Sequence changes in a nanobody designed against quinol monooxygenase YgiN

Target, quinol monooxygenase YgiN from Desulfocapsaceae: MTENNASEHTTAITVLWEYIVRDGYLDQFLQAYASDGTWAELFRKHPGYLKTELIRDSSNPNRFITIDHWVSLPAYSTMKHLSRNEYKSMDEHCEKFTVDENYIGVFAQLTDRQQP

Starting nanobody (VHH), numbered sequentially: QVQLQESGGGLVQAGGSLRLSCAASGSNFRYLTMGWYRQAPGKLRELVAAIMAFDVTDYADSVKGRFTISRDNAKNTVYLQMNSLKAEDTAVYYCNARDILGPGGEEYWGQGTQVTVSS

Co-folded model of the target and the binder:
């Protein structure tokens, strides 16, 4: 091991969730989950948040994926710890907007091995 | 599934020291946020200290400078070194784990270990 290598914990990450939106709740869902929504406002308070993307399935208009971008896993972990109570409260509030909420995972940005 | 087992509690005189240990079984220990919470009779459970997967720490103001949280990933164990103990530190201490790679609701608790500080 060398101390000069970039630490794996400094690699940018994304967190992905899938949602099936409940009929009649699209506007409330968008207010919470869009790139400028209530979740993004919470995350923006914490160092290392980059952005949220909300994407819609072309084949199923009630299916959405959020993609939350963070500078590193430690930044994301720190937000989860420090905001744990507010996060839980928002999550409970938002459950009524969806019929399914499926966690996809945390993904690390791959290092570009072709560029010096 | 994460299972947590605390040890190291007991009776100690004010000004003394104790070291609590919490052994975690299961996978992903290096990606757990590990923490110690405490609850005194008639009071709400409160955070004492937490250590994130990459050794970022958080301490309650009441224990800063006296308590140190640390982890040993090879032993799947988190420690709380408690120095300069005071009567108000008397409580049941609970180990807590939260998996940062899983859904945000996955949280695990130990059974608790009693710490009693006598004057």
């Amino acid at each position: 091991m060398t101390e000069n290598n970039a630490s794996e914990h400094t690699t940018a990450i994304t967190v992905l969730w899938e949602y099936i939106v409940r009929d009649g709740y699209l506007d409330q869902f968008l207010q919470a989950y869009a790139s400028d929504g209530t979740w993004a406002e919470l995350f923006r308070k914490h160092p290392g948040y980059l952005k949220t993307e909300l994407i819609r399935d072309s084949s199923n208009p009630n299916r959405f994926i959020t993609i939350d971008h963070w500078v590193s896993l430690p930044a994301y972990s720190t937000m989860k710890h420090l905001s744990r109570n507010e996060y839980k409260s928002m999550d409970e509030h938002c459950e009524k907007f969806t019929v399914d909420e499926n966690y996809i995972g945390v993904f690390a940005q791959l290092t570009d091995r072709q560029q010096p | 599934q994460v299972q947590l087992q605390e040890s190291g509690g007991g009776l100690v005189q004010a000004g003394g020291s104790l070291r609590l240990s919490c052994a975690a079984s299961g996978s992903n220990f290096r990606y757990l946020t590990m923490g110690w919470y405490r609850q005194a009779p008639g009071k709400l459970r409160e955070l004492v200290a937490a250590i994130m997967a990459f050794d970022v720490t958080d301490y309650a103001d009441s224990v800063k400078g006296r308590f140190t949280i640390s982890r040993d990933n090879a032993k799947n164990t988190v420690y709380l070194q408690m120095n300069s103990l005071k009567a108000e530190d008397t409580a049941v201490y609970y180990c807590n784990a939260r998996d940062i790679l899983g859904p945000g609701g996955e949280e695990y608790w130990g059974q608790g270990t009693q710490v009693t500080v006598s004057s």

All structures and binding outcomes described here are computed, not measured.

1. P103L is predicted to weaken binding relative to the starting design, which remains the reference. In the binder's CDR3, Pro103 rests against target Tyr103, whereas leucine finds no lasting partner. A new contact between binder Met52 and target Thr78 does not compensate. The rigid proline ring may hold the loop in a shape that suits the aromatic surface.

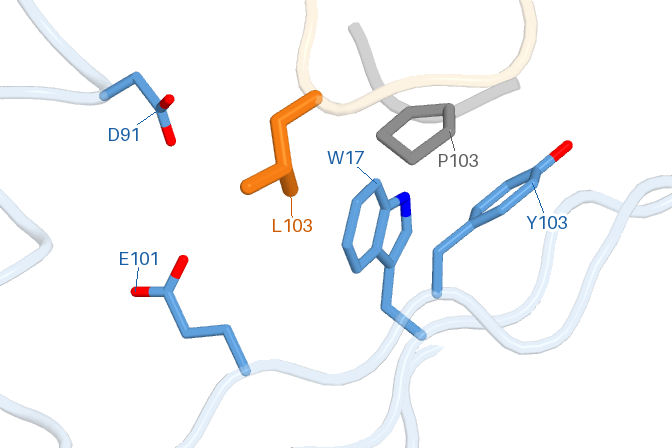
P103L beside target Trp17, Asp91, Glu101 and Tyr103, with the old side chain gray, the new one orange and target residues blue. Each close-up shows one of several predicted models, with close polar atoms joined by dashes; only those that persist from model to model count as bonds in the text.

2. F54K/V56N/D58Q/L101Y is predicted to be strongly deleterious, and the variant cannot be placed reliably on the target. In the reference, CDR2 Phe54 covers target His9, Leu73 and Pro74, binder Asp58 hydrogen-bonds to target His81, and CDR3 Leu101 lies against target Leu73 and Val106. These patches are altered together, so no single change can be blamed.

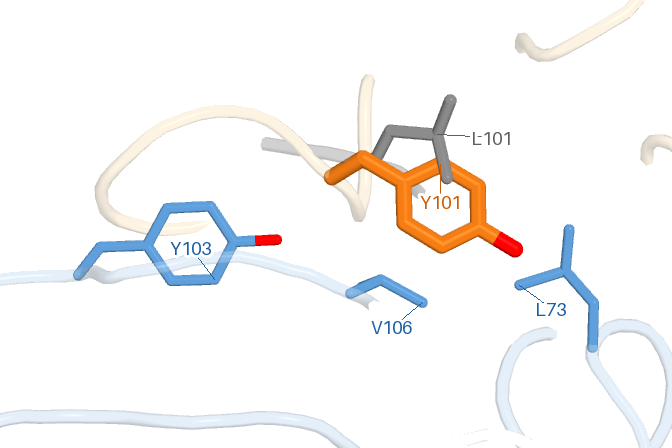
L101Y, overlaid on the reference pose, with target Leu73, Tyr103 and Val106.

3. M52Y alone is expected to reduce affinity sharply. Met52 in CDR2 fits against target Ser77 and His81, a helical turn apart, and with tyrosine no dependable binding mode emerges. A flexible, nonpolar chain probably follows this helix surface in a way that a rigid ring cannot.

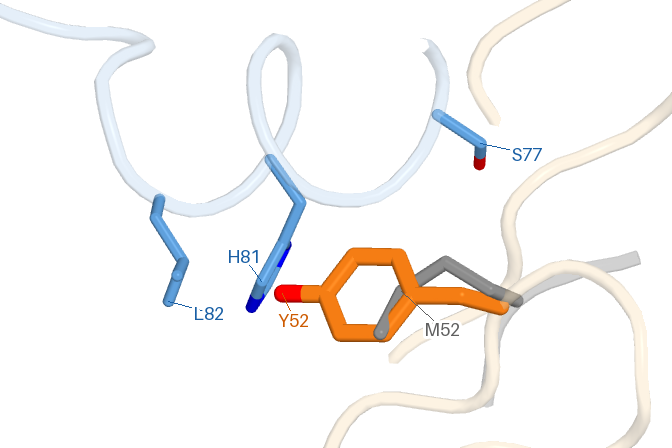
M52Y, overlaid on the reference pose, with target Ser77, His81 and Leu82.

4. M52S/F54A/D58T/R98E is computed to be highly unfavorable, leaving the binder's placement uncertain. Serine and alanine offer much less packing surface than binder Met52 and Phe54, and threonine removes the carboxylate facing target His81. The charge also reverses at CDR3 position 98, where arginine lies alongside target Arg84. Any of these could contribute.

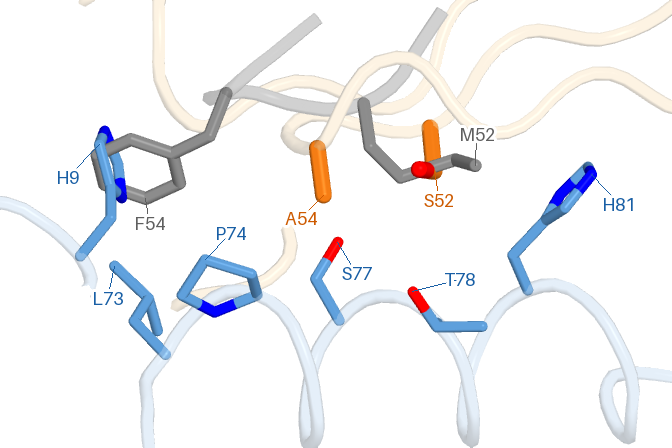
F54A and M52S with target His9, Leu73, Pro74, Ser77 and His81.

5. F54Y/L101A/P103G/G104R is predicted to be damaging. Binder Tyr54 gains a hydrogen bond to target Glu8, and binder Arg104 forms a salt bridge with target Glu101. However, binder positions 54 and 101 both let go of target Leu73, the short Ala101 no longer reaches target Val106, and the backbone hydrogen bond to target Tyr103 disappears. Binder Gly103 makes only glancing contacts, and binder Thr33 loses its hydrogen bond to target Ser77. The new polar pairs apparently fail to offset these losses.

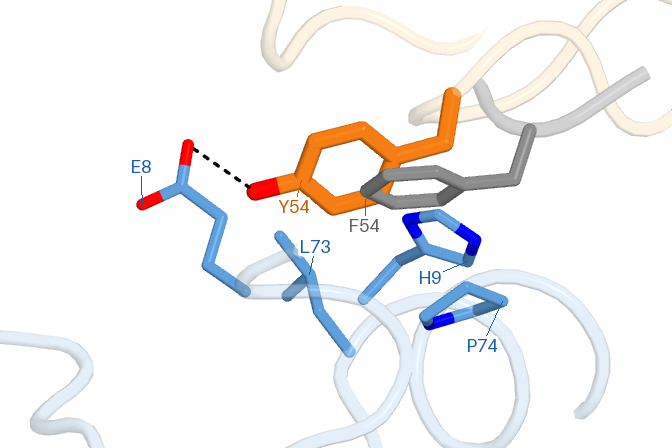
F54Y with target Glu8, His9, Leu73 and Pro74.

6. Y31L/M52D/I100L/P103R is predicted to weaken binding greatly, and no well-defined complex results. In the reference, CDR1 Tyr31 and CDR3 Ile100 both meet target Leu73. The variant reshapes that pair and puts charges at binder positions 52 and 103, where burying them may be costly.

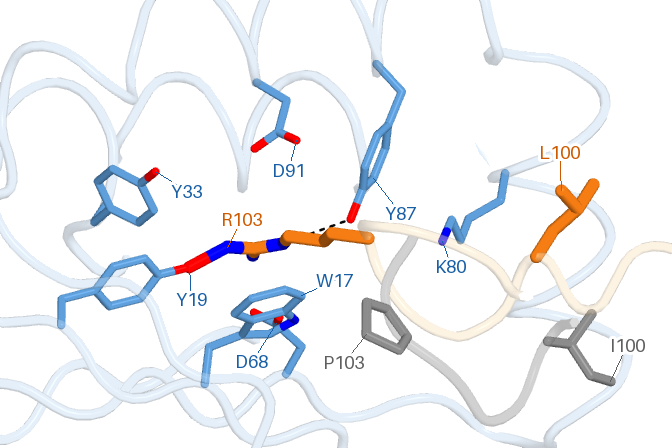
P103R and I100L with target Trp17, Asp68, Lys80, Tyr87 and Asp91.

7. A50I/I100V/L101R/G102R is predicted to be severely deleterious, with no trustworthy orientation for the binder. Arginine is plausibly a poor substitute for binder Leu101 against the hydrophobic target residues Leu73 and Val106. Added bulk at binder positions 50 and 102, which only graze target His81 and Tyr103 respectively, could also interfere.

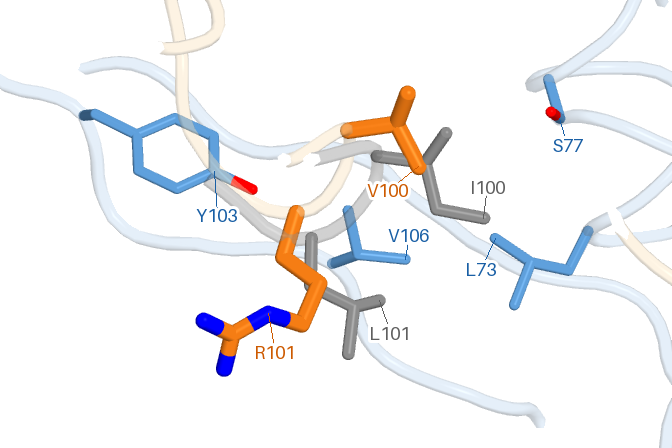
I100V and L101R, superimposed on the reference pose, with target Leu73, Ser77, Tyr103 and Val106.

8. A53K/D58E/P103I/G104I is expected to reduce affinity substantially. Glutamate keeps the charge of binder Asp58 but lengthens the side chain that meets target His81, while two branched residues replace the proline and glycine of CDR3. The modelled complex is too uncertain to show which change matters.

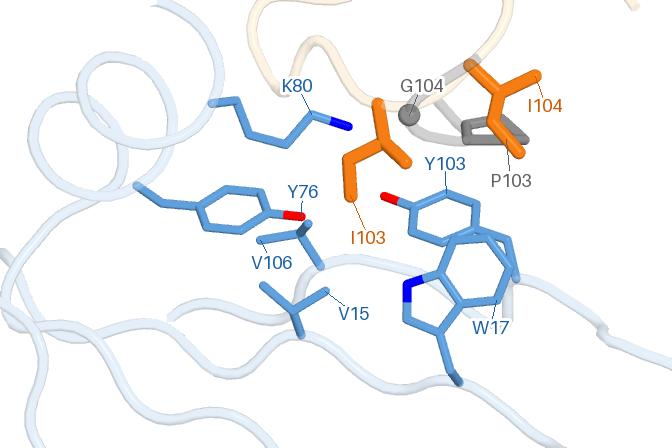
P103I and G104I with target Trp17, Tyr76, Lys80 and Tyr103.

9. Y31E/M52Q/F54L/P103F is computed to be very unfavorable and yields no credible arrangement of the two proteins. All four original side chains pack against the target. Glutamate brings a charge toward target Leu73, and glutamine, although close to methionine in size, may be too polar for binder position 52.

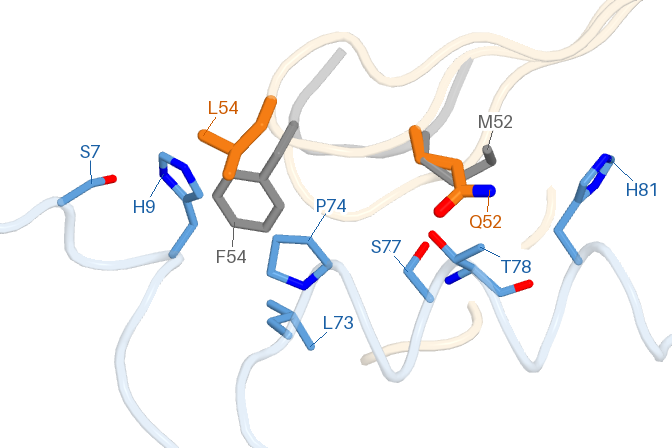
F54L and M52Q, superimposed on the reference pose, with target His9, Leu73, Pro74, Ser77 and His81.

10. V56S is predicted to be beneficial, and the variant becomes the reference. Both valine and serine at this CDR2 position only brush target Thr78, so the local contacts do not explain the gain. Elsewhere, binder Pro103 now also meets target Trp17, which may reflect a small shift in how the nanobody sits.

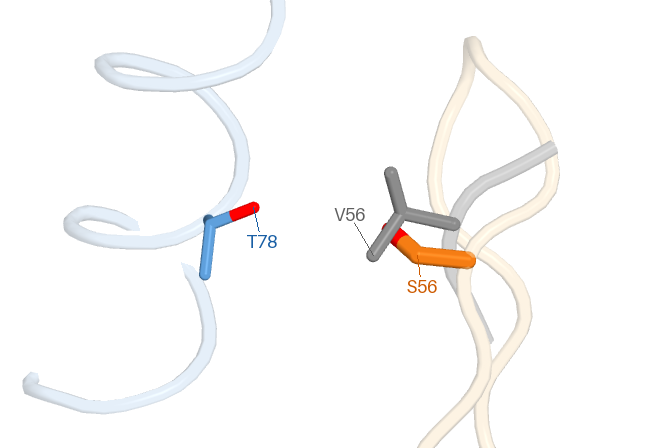
V56S with target Thr78.

11. P103M is predicted to weaken binding relative to this new reference. Binder Pro103 engages both target Trp17 and Tyr103, but methionine merely skims the latter. As with leucine in round 1, a longer hydrophobic chain makes less contact, suggesting that shape matters more here than hydrophobicity.

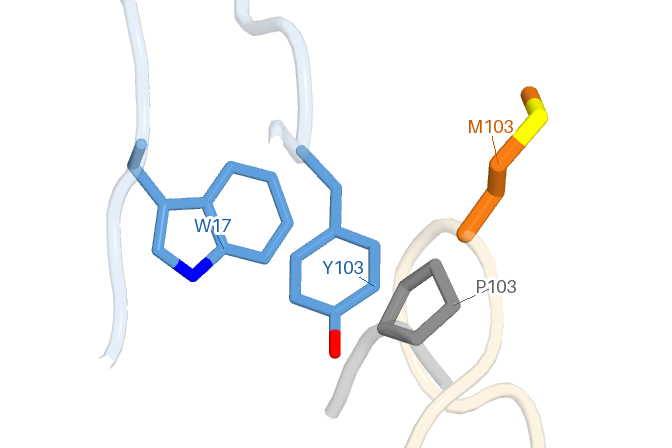
P103M with target Trp17 and Tyr103.

12. R30A/D58Y/R98W/G102I is predicted to be highly damaging, and the binding geometry is unresolved. Alanine cannot keep the salt bridge from CDR1 Arg30 to target Glu8. Large aromatic rings replace the partners of target His81 and Arg84, and isoleucine replaces binder Gly102, whose backbone hydrogen-bonds to target Lys80. Crowding and lost polar contacts are both possible causes.

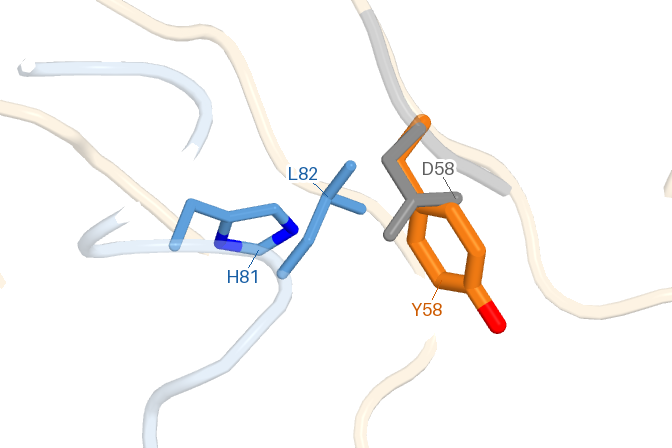
D58Y, overlaid on the reference pose, with target His81 and Leu82.

13. R30S/Y31L/R98E/P103K is computed to be unfavorable. Binder Glu98 removes a positive charge from beside target Arg84 and forms a salt bridge with target Lys80. Yet the two CDR1 positions lose their hold on target Glu8 and Leu73, and binder Lys103 keeps target Tyr103 but not Trp17. Better charge pairing at one site seems insufficient to cover these losses.

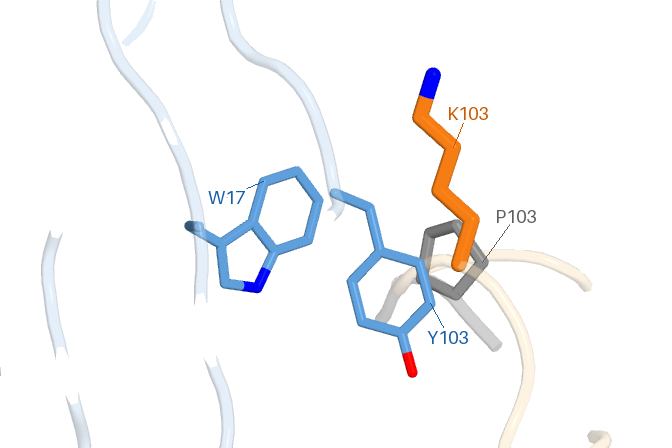
P103K with target Trp17 and Tyr103.

14. A53L/D99P/I100V/G104P is predicted to strengthen binding, and all four changes enter the reference. CDR2 Leu53 reaches target Leu73 and Pro74, while neighboring binder Phe54 gives up the Leu73 contact. In CDR3, Pro104 settles against target Trp17, Lys80 and Tyr87, which glycine hardly reaches. The backbones of binder Pro99 and Val100 hydrogen-bond to target Lys80, and the valine preserves packing against target Leu73 and Ser77. Framework Leu47 also picks up target Arg84. Added nonpolar surface and a stiffer loop are plausible reasons, although no change is tested alone.

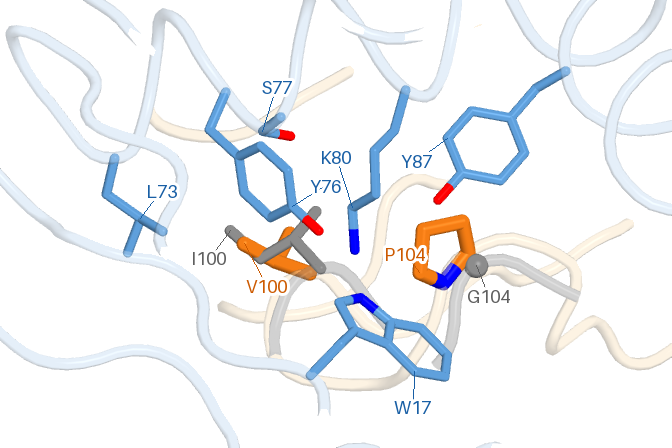
I100V and G104P with target Trp17, Leu73, Ser77, Lys80 and Tyr87.

15. T33L/R98Y/V100N/G102Y is expected to reduce affinity markedly, and the binder has no reliable placement. Leucine lacks the hydroxyl of CDR1 Thr33, a hydrogen-bond partner of target Ser77, and binder Asn100 would present a polar amide to target Leu73. Tyrosine may also be too large for binder position 102, where the backbone lies close enough to bond with target Lys80 and Tyr103.

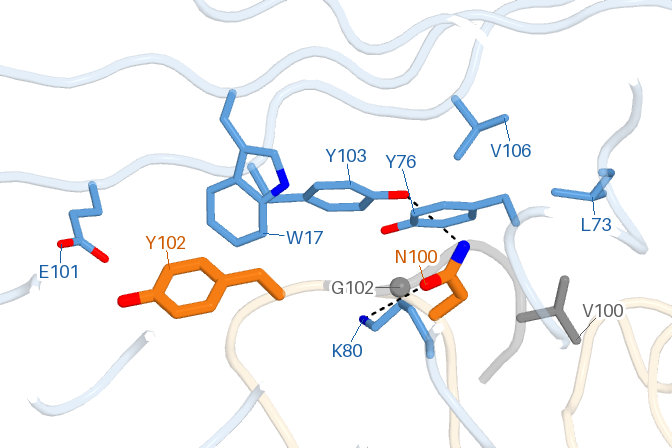
V100N and G102Y with target Trp17, Leu73, Lys80 and Tyr103.

16. Y31L/F54S/S56I/G102A is predicted to be advantageous and is carried forward as the reference. Binder Ser54 hydrogen-bonds to target His9 while staying against target Pro74, and binder Leu53 extends its packing to target Ser77. Binder Ile56 remains peripheral, near target Pro74 and Thr78. Meanwhile, binder position 31 loses its hydrogen bond to target Glu8, position 102 loses its backbone bonds to target Lys80 and Tyr103, and framework Leu47 leaves target Arg84. A better fit of CDR2 may outweigh these losses, but the contacts explain the outcome only in part.

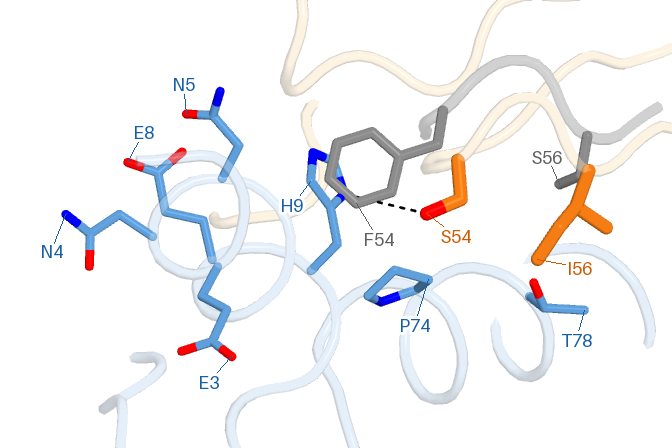
F54S and S56I with target Glu8, His9, Pro74 and Thr78.

17. L31V/I56L/D58Y/P104N is predicted to be strongly deleterious, and no convincing complex is obtained. The first two changes are conservative and affect marginal contacts. The likelier causes are the loss of binder Asp58 opposite target His81 and of the Pro104 ring against target Trp17, Lys80 and Tyr87.

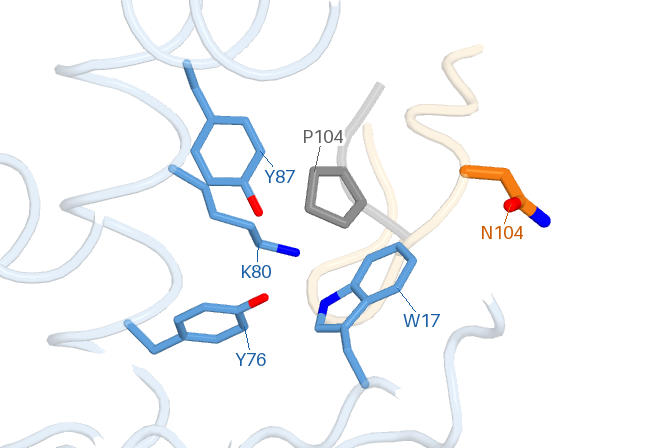
P104N, superimposed on the reference pose, with target Trp17, Tyr76, Lys80 and Tyr87.

The best design is that of round 16, which is predicted to bind far better than the starting nanobody. It accumulates the changes from rounds 10, 14 and 16, with isoleucine superseding serine at position 56, to give Y31L/A53L/F54S/V56I/D99P/I100V/G102A/G104P.

Final sequence: QVQLQESGGGLVQAGGSLRLSCAASGSNFRLLTMGWYRQAPGKLRELVAAIMLSDITDYADSVKGRFTISRDNAKNTVYLQMNSLKAEDTAVYYCNARPVLAPPGEEYWGQGTQVTVSS

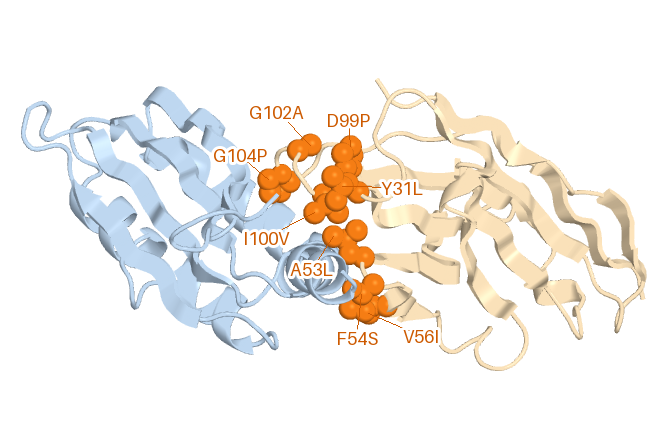
The final complex, with the target pale blue, the binder pale orange and side chains that differ from the start shown as orange spheres.

The predictions favor a binder that covers the helical target surface from Leu73 to Arg84 with closely fitted nonpolar side chains and a few hydrogen bonds. Target His81 is surrounded by binder Leu47, Ala50, Met52 and Asp58. Every variant replacing Met52 or Asp58 fares much worse, although only M52Y is tested alone. Target Leu73 is best served by aliphatic residues, here binder Leu53, Val100 and Leu101, the last also reaching target Val106 and bonding through its backbone to target Tyr103. With Leu53 present, binder position 54 need not be aromatic, and serine can pair with target His9.

Against target Trp17, Tyr87 and Tyr103, the predictions favor compact prolines at binder positions 103 and 104, preceded by a small residue at 102. Binder Arg98 stays despite the like charge of target Arg84, as no variant replacing it improves on its reference. The clearest things to avoid are tyrosine at binder position 52 and longer hydrophobic chains at 103. Combined changes also argue, less directly, against charged or polar residues at binder positions 52, 100 and 101, bulk at 58 and 102, and trading packing for new salt bridges.